Designing a nanobody against an ABM domain-containing protein

A methionine, long, flexible and nonpolar, sits on a helix of an ABM domain-containing protein from Actinomycetes. Around it lie other hydrophobic side chains, an acidic loop and a strand bearing an arginine. All structures and binding outcomes here come from computer prediction, and none has been measured.

The target sequence is: MTFAVVSVHSPRAEHRDAVLDSMQRYSGVARSQPGLVWTGVVDDAGGRFVGIAVWENEDAARRAAPALMAEVGDDPFTTWDEHPIDSLRGLLR

The starting nanobody, which the model cannot place reliably on the target, is: QVQLVESGGGLVQAGGSLRLSCAVSGRLRFNYMMGWFRQAPGKEREFVAGINDLFFLDYVADSAKGRFTISRDNAKNSVYLQMDSLKPEDTALYYCAATGENRYSYLIKAEYWKYWGQGTQVTVSS

Computed backbone of the complex, before any changes:
């Protein structure tokens, strides 16, 4: 079963470009990983960015995590976002 | 107010298994990392395993790799440490911990973890 990873960012106005850059670097790395089905960033026009990555299975998502962490894991999201990142993951039905 | 309460410690023979539980009461505002540290008598507190909800990534210290597994149940607001193939050198007071810090490079350093439980004793006999 395909597996989805979703993250919702609420960037502070002055950090909006930094958050988007981080999410785009994440997407770039994800596209190089075995088992990615697709990935994208939704701009909801209300100031939020929603990152979505769909993997062939949960194991593919887990195997990609070290490379994704290496790319964006030290980014200061607690400084950039005004609300906690809302993260969701599970089987895509 | 946030409290972390460990349970599941005890006495077990070498080669045996234990499952530690950590119940979280209250709400952690920036709860990106939860994990387990341990402290043997006369030694500093050392990192054992951690789970990063933001990047869907589990970390296990080299001394426990292949033997210990960390998991999280968000519905029960709990974190678990499954300890298999236990050795006498695993004997220690085990602490559950949490941090709002999202930066990976700080993970193994106890000083960057903000919330701590009281600890649960694990004793492994030969």
């Amino acid at each position: 079963m395909t597996f989805a990873v979703v993250s919702v960012h609420s960037p502070r106005a002055e950090h909006r470009d930094a958050v988007l850059d981080s999410m785009q670097r994440y997407s770039g790395v994800a596209r190089s990983q075995p088992g990615l089905v697709w990935t994208g960033v939704v701009d909801d026009a209300g100031g939020r960015f929603v990152g979505i990555a769909v993997w062939e299975n949960e194991d593919a998502a887990r195997r990609a995590a070290p490379a994704l962490m290496a790319e964006v894991g030290d980014d200061p999201f607690t400084t950039w976002d005004e609300h906690p990142i809302d993260s969701l993951r599970g089987l895509l039905r | 107010q946030v409290q972390l309460v460990e349970s599941g410690g005890g006495l077990v023979q070498a080669g045996g298994s234990l499952r530690l539980s950590c119940a979280v009461s209250g709400r952690l505002r920036f709860n990106y990392m939860m994990g387990w540290f341990r402290q043997a008598p006369g030694k500093e507190r050392e990192f054992v395993a951690g789970i990063n909800d933001l990047f869907f990534l589990d970390y296990v210290a080299d001394s426990a790799k292949g033997r210990f597994t960390i998991s999280r149940d968000n519905a029960k607001n709990s974190v678990y440490l499954q300890m298999d193939s236990l050795k006498p050198e695993d004997t220690a007071l085990y602490y559950c911990a949490a941090t709002g810090e999202n930066r990976y490079s700080y993970l193994i350093k106890a000083e960057y973890w903000k919330y701590w439980g009281q600890g649960t004793q694990v004793t492994v006999s030969s």

Residues are numbered sequentially along each chain, without an antibody numbering scheme. Each trial alters the running best, and only improvements carry forward.

Where does F56→W stand relative to the starting design? Ahead of it in predicted binding. The nanobody now takes a defined position, with this CDR2 tryptophan against target R89. A broad indole ring suits arginine's flat, charged end, which may help anchor the loop. W56 is kept.

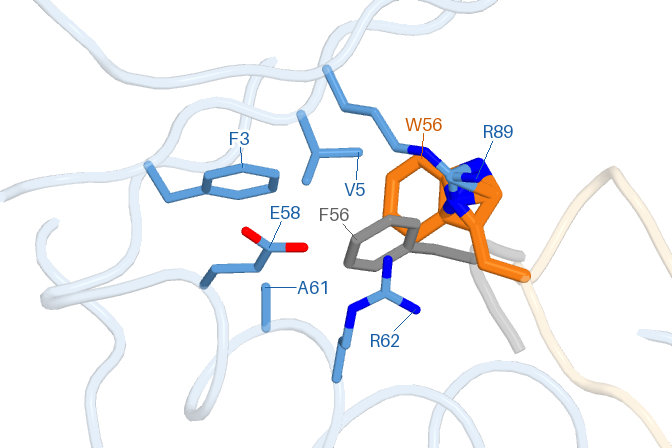
F56→W is shown with the old side chain in gray, the new in orange, and target residues including F3, A61, R62 and R89 in blue. Only one of the repeated predictions is pictured each time, with dashes for its possible hydrogen bonds; some don't hold up in repeat predictions, and the text doesn't count them.

Does N31→V disrupt association with the target? Yes, predicted binding weakens, so N31 stays. Neither side chain at this CDR1 position touches the target consistently. Elsewhere, binder R29 and N102 lose hydrogen bonds to the target backbone at E82 and F77, respectively, suggesting an indirect effect through loop shape.

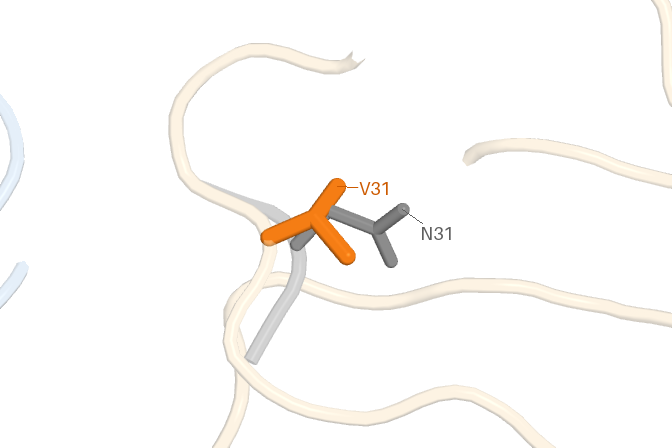
N31→V is shown with no target residue near enough to draw.

Would L54→I count as an affinity-maturing substitution? No, it sharply erodes predicted affinity. The CDR2 leucine rests on target I85, whereas the isoleucine variant has no dependable placement. Both are hydrophobic, so branching nearer the backbone probably spoils the fit.

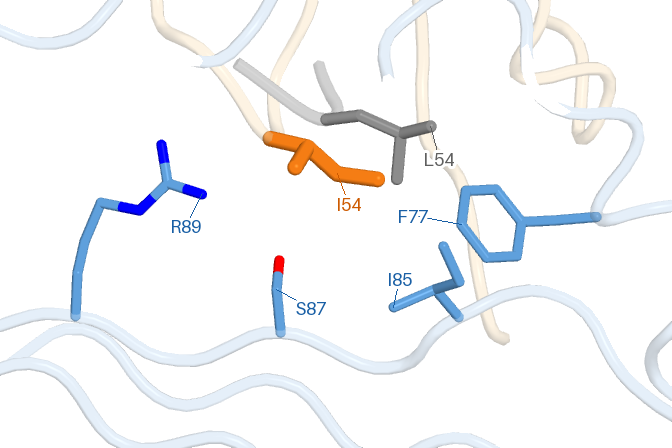
L54→I is shown beside target F77, I85, S87 and R89.

If the E101→D variant were built, would it beat the running best? Probably not; it is predicted to fall short. The CDR3 glutamate only grazes target T78, yet shortening it leaves the pose uncertain. So faint a contact does not explain the loss.

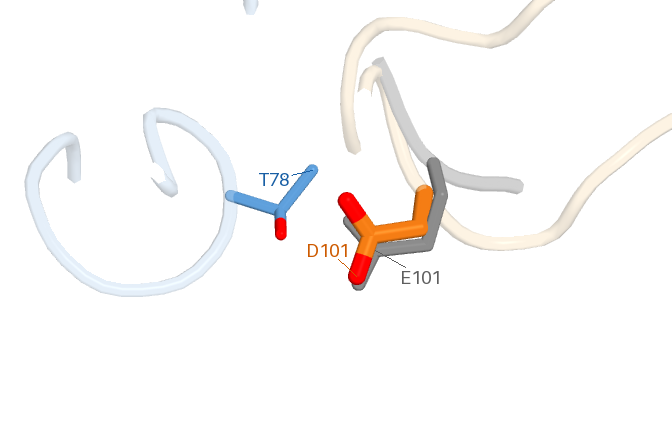
E101→D is shown near target T78.

Is F30→S a gain-of-affinity substitution? No, computed affinity falls steeply. The CDR1 phenylalanine lies against target T78 and P84. Small, polar serine presumably cannot cover that surface, and the model no longer settles on a complex.

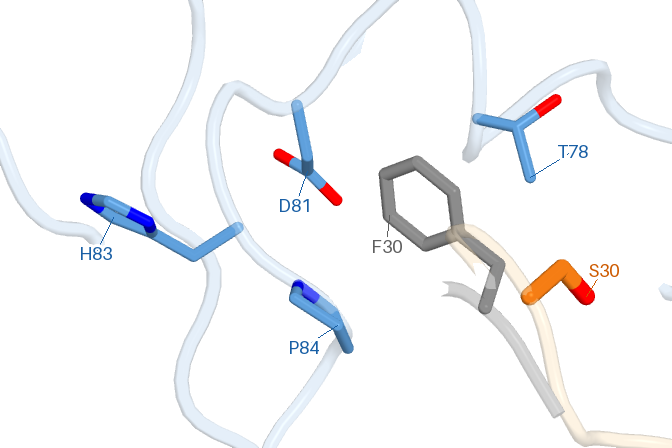
F30→S is shown with target T78, D81, H83 and P84.

How does L57→Y look for binding? Unremarkable, with predicted binding about unchanged. The CDR2 leucine meets target A65, P66 and M69. Tyrosine gives up A65, while binder N102 gains a hydrogen bond to the backbone of target T78. The position appears to tolerate a ring, but L57 stays.

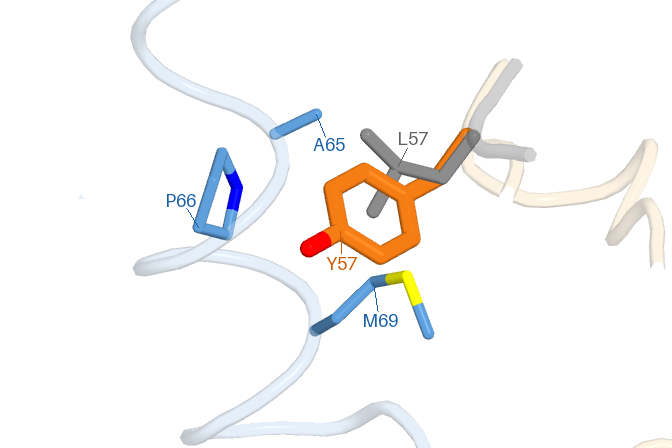
L57→Y is shown against target A65, P66 and M69.

Where does F55→Q stand relative to the running best? Far behind in predicted binding. This CDR2 phenylalanine covers target L68, M69, V72 and G73, a nonpolar patch at the end of a helix. With glutamine no convincing pose emerges, probably because a polar amide suits that patch poorly.

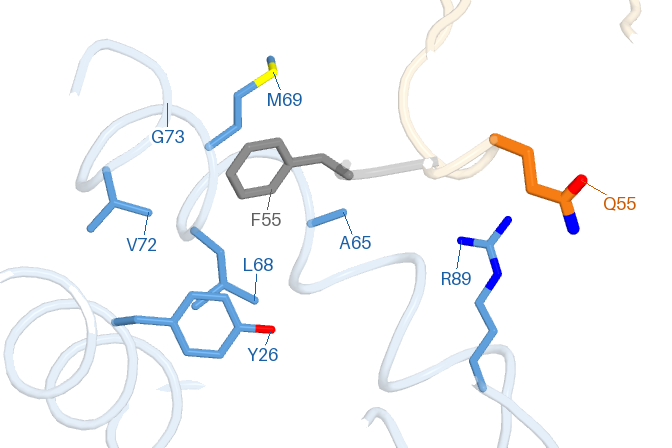
F55→Q is laid onto the earlier pose, near target L68, M69, V72 and G73.

Does Y32→N disrupt association? Yes, severely, according to the prediction. The CDR1 tyrosine presses on target T78 and I85 and hydrogen-bonds to the I85 backbone. Asparagine can also form hydrogen bonds but likely lacks the reach and surface, and the nanobody's placement becomes unclear.

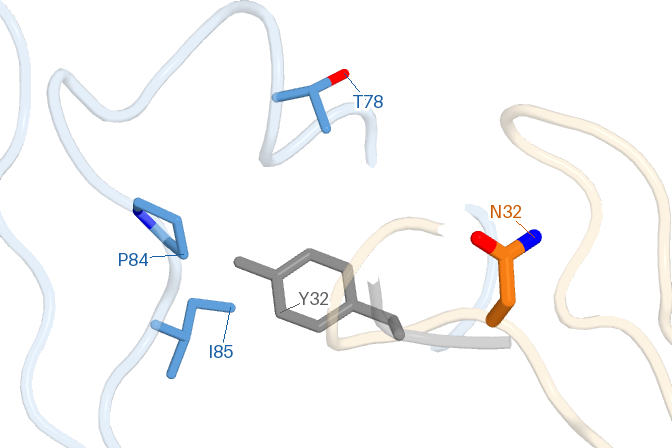
Y32→N is shown with target T78, P84 and I85.

Would R103→K mature affinity? No, expected affinity drops greatly. The CDR3 arginine lies along target D74 and P76 in the acidic loop. Lysine keeps the positive charge but yields no reliable complex, suggesting that arginine's length and flat tip matter.

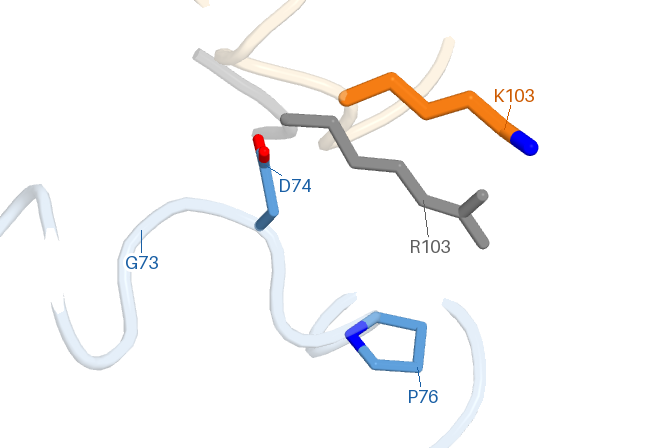
R103→K is overlaid on the earlier pose, beside target G73, D74 and P76.

Would an F55→L variant beat the running best? Probably not; it is predicted to fall far short. Leucine is nonpolar, like the target patch around M69 and V72, yet the pose is no longer secure. Hydrophobicity alone seems insufficient without the breadth of an aromatic ring.

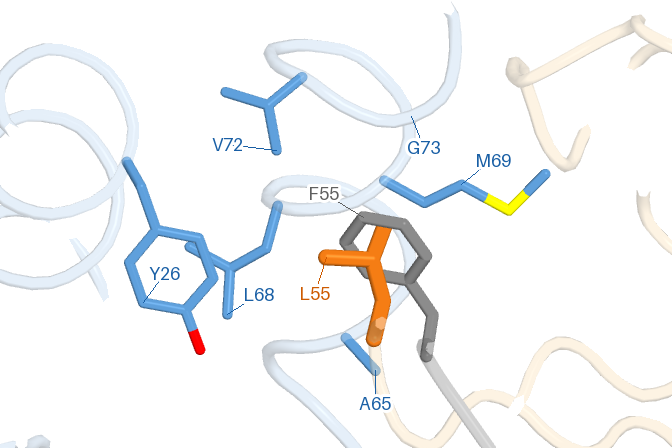
F55→L is shown among target Y26, L68, M69 and V72.

Does F30→W bring a gain in affinity? No, predicted affinity is about the same. Tryptophan keeps target T78 and P84 and spreads onto D81, E82 and H83. Those added neighbors are polar, so covering them may earn little. F30 stays.

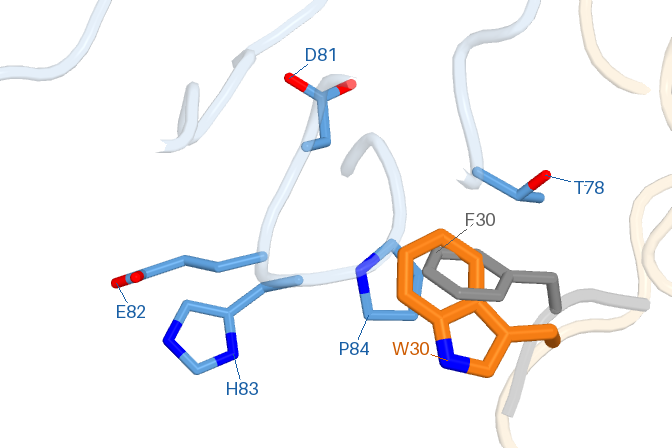
F30→W is shown alongside target T78, D81, E82, H83 and P84.

How does N102→L look for binding? Roughly neutral in the prediction. The CDR3 asparagine hydrogen-bonds to the target backbone at G73, D75 and F77, while leucine retains only the packing against F77. The pose shifts, and new contacts, including a salt bridge from binder D53 to target R89, may compensate. N102 is retained.

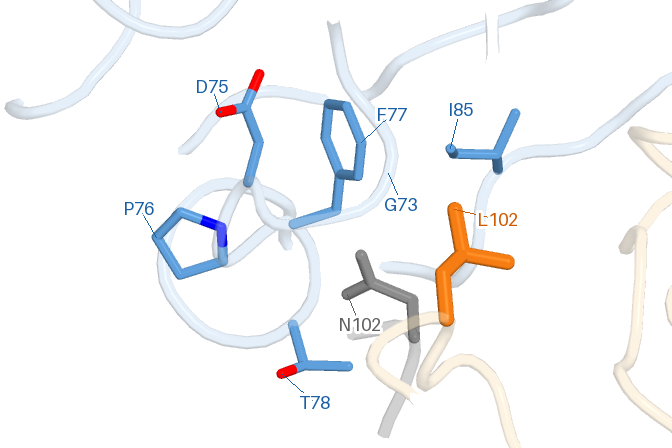
N102→L is shown with target G73, D75, F77 and T78.

Where does W56→D stand against the running best? Far behind in modelled binding. Aspartate might seem a natural partner for target R89, but without the tryptophan lying against that arginine, the model finds no trustworthy arrangement. A large ring apparently matters more here than opposite charge.

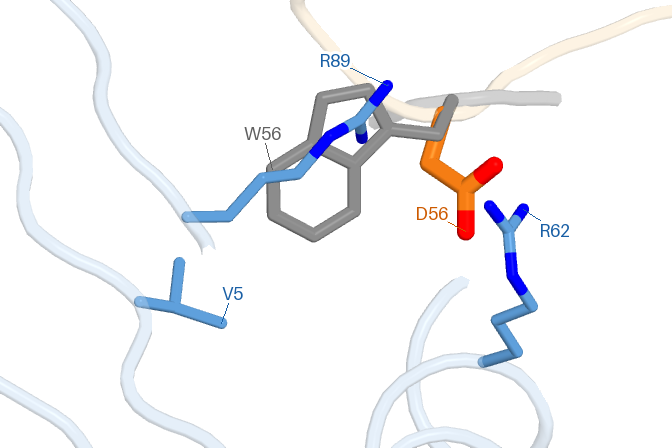
W56→D is placed on the earlier pose, near target V5, R62 and R89.

Do R29→F and F55→W together disrupt association? Yes, predicted binding is weaker, and the pair is dropped. Binder R29, in CDR1, sits near the like-charged target R12 but also hydrogen-bonds to the E82 backbone, while binder F55 covers the helical patch. The variant cannot be placed with confidence, and neither substitution can be singled out as the cause.

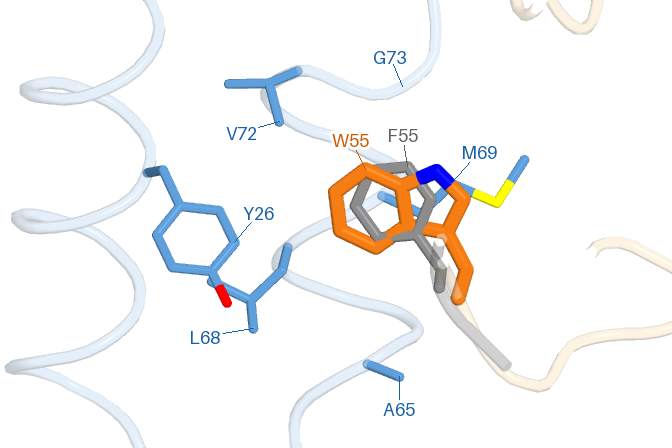
F55→W is shown near target Y26, L68, M69 and V72.

Would F55→W combined with E101→D mature affinity? Yes, predicted affinity improves, and both carry forward. Binder W55 keeps the phenylalanine's contacts and also reaches target Y26, while binder D101 still only brushes target T78. Nearby, binder W56 picks up target A61, and the binder's L54 backbone hydrogen-bonds to target R89. Fuller coverage of the patch is a plausible reason. However, E101→D fares worse alone and F55→W is never tried alone, so the credit belongs to the pair.

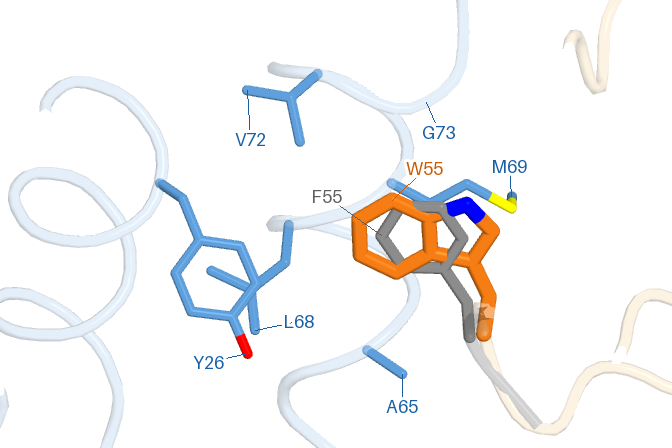
F55→W is shown with target Y26, A65, L68, M69, V72 and G73.

If built, would N52→I beat the running best? Most likely yes, by the prediction, and it is kept. The CDR2 asparagine has no lasting target contact, whereas isoleucine meets target M69, plausibly extending the hydrophobic cluster around it. Binder D101 now hydrogen-bonds to target T78 and binder Y32 reaches target P84, although binder R29 loses its bond to target E82 and binder F30 leaves T78.

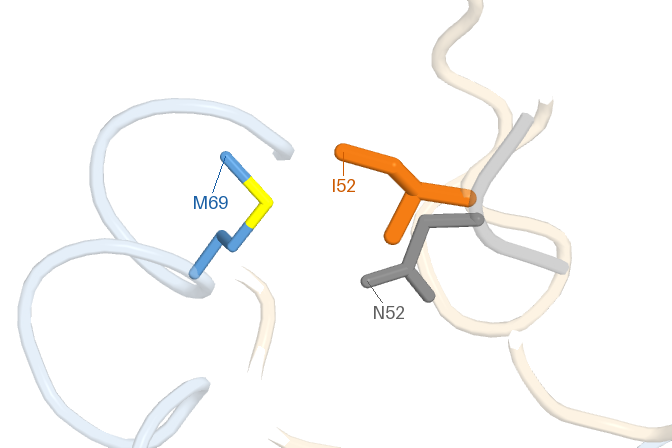
N52→I is shown next to target M69.

Do G100→A and Y104→N together gain affinity? No, they reduce predicted affinity and are not kept. In CDR3, the glycine only skims target T78, while alanine rests on target P84. Asparagine preserves the backbone hydrogen bond to target D74 but loses the tyrosine's packing on M69, G73 and D74. Despite some new contacts elsewhere, binder I52 also leaves M69, and binder Y32 loses its bond to target I85. Uncovering the methionine may be costly, but the two effects cannot be separated.

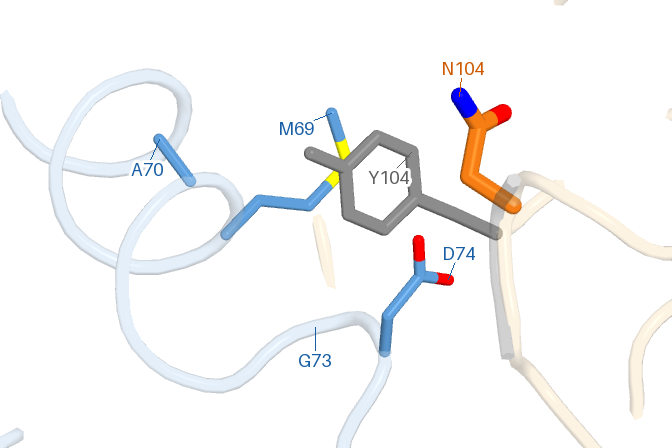
Y104→N is shown with target M69, A70, G73 and D74.

The best design overall carries N52→I, F55→W, F56→W and E101→D. It is predicted to bind far better than the start, with moderate confidence in the modelled interface.

Its sequence is: QVQLVESGGGLVQAGGSLRLSCAVSGRLRFNYMMGWFRQAPGKEREFVAGIIDLWWLDYVADSAKGRFTISRDNAKNSVYLQMDSLKPEDTALYYCAATGDNRYSYLIKAEYWKYWGQGTQVTVSS

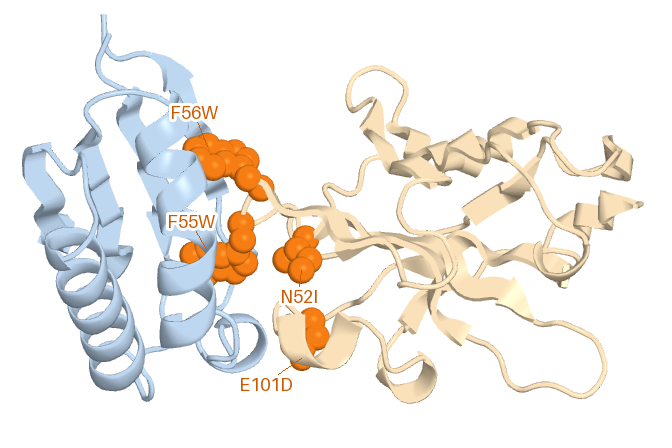
The final complex shows the target in pale blue and the binder in pale orange, with side chains that differ from the start as orange spheres.

For this target, the predictions favor a hydrophobic, aromatic CDR2. Binder position 56 does best with tryptophan against target R89, and position 55 needs a ring over target L68, M69 and V72, with tryptophan favored in company with D101. Leucine suits binder position 54, against target I85, and isoleucine at 52 joins binder L57 and Y104 around target M69.

They also favor binder Y32 for its packing and its bond to the target I85 backbone, a ring at binder position 30, and arginine at 103 along the acidic loop, where binder N102, Y104 and S105 supply hydrogen bonds. They argue against replacing interface aromatics with smaller or polar side chains, and against assuming that leucine and isoleucine, or arginine and lysine, are interchangeable.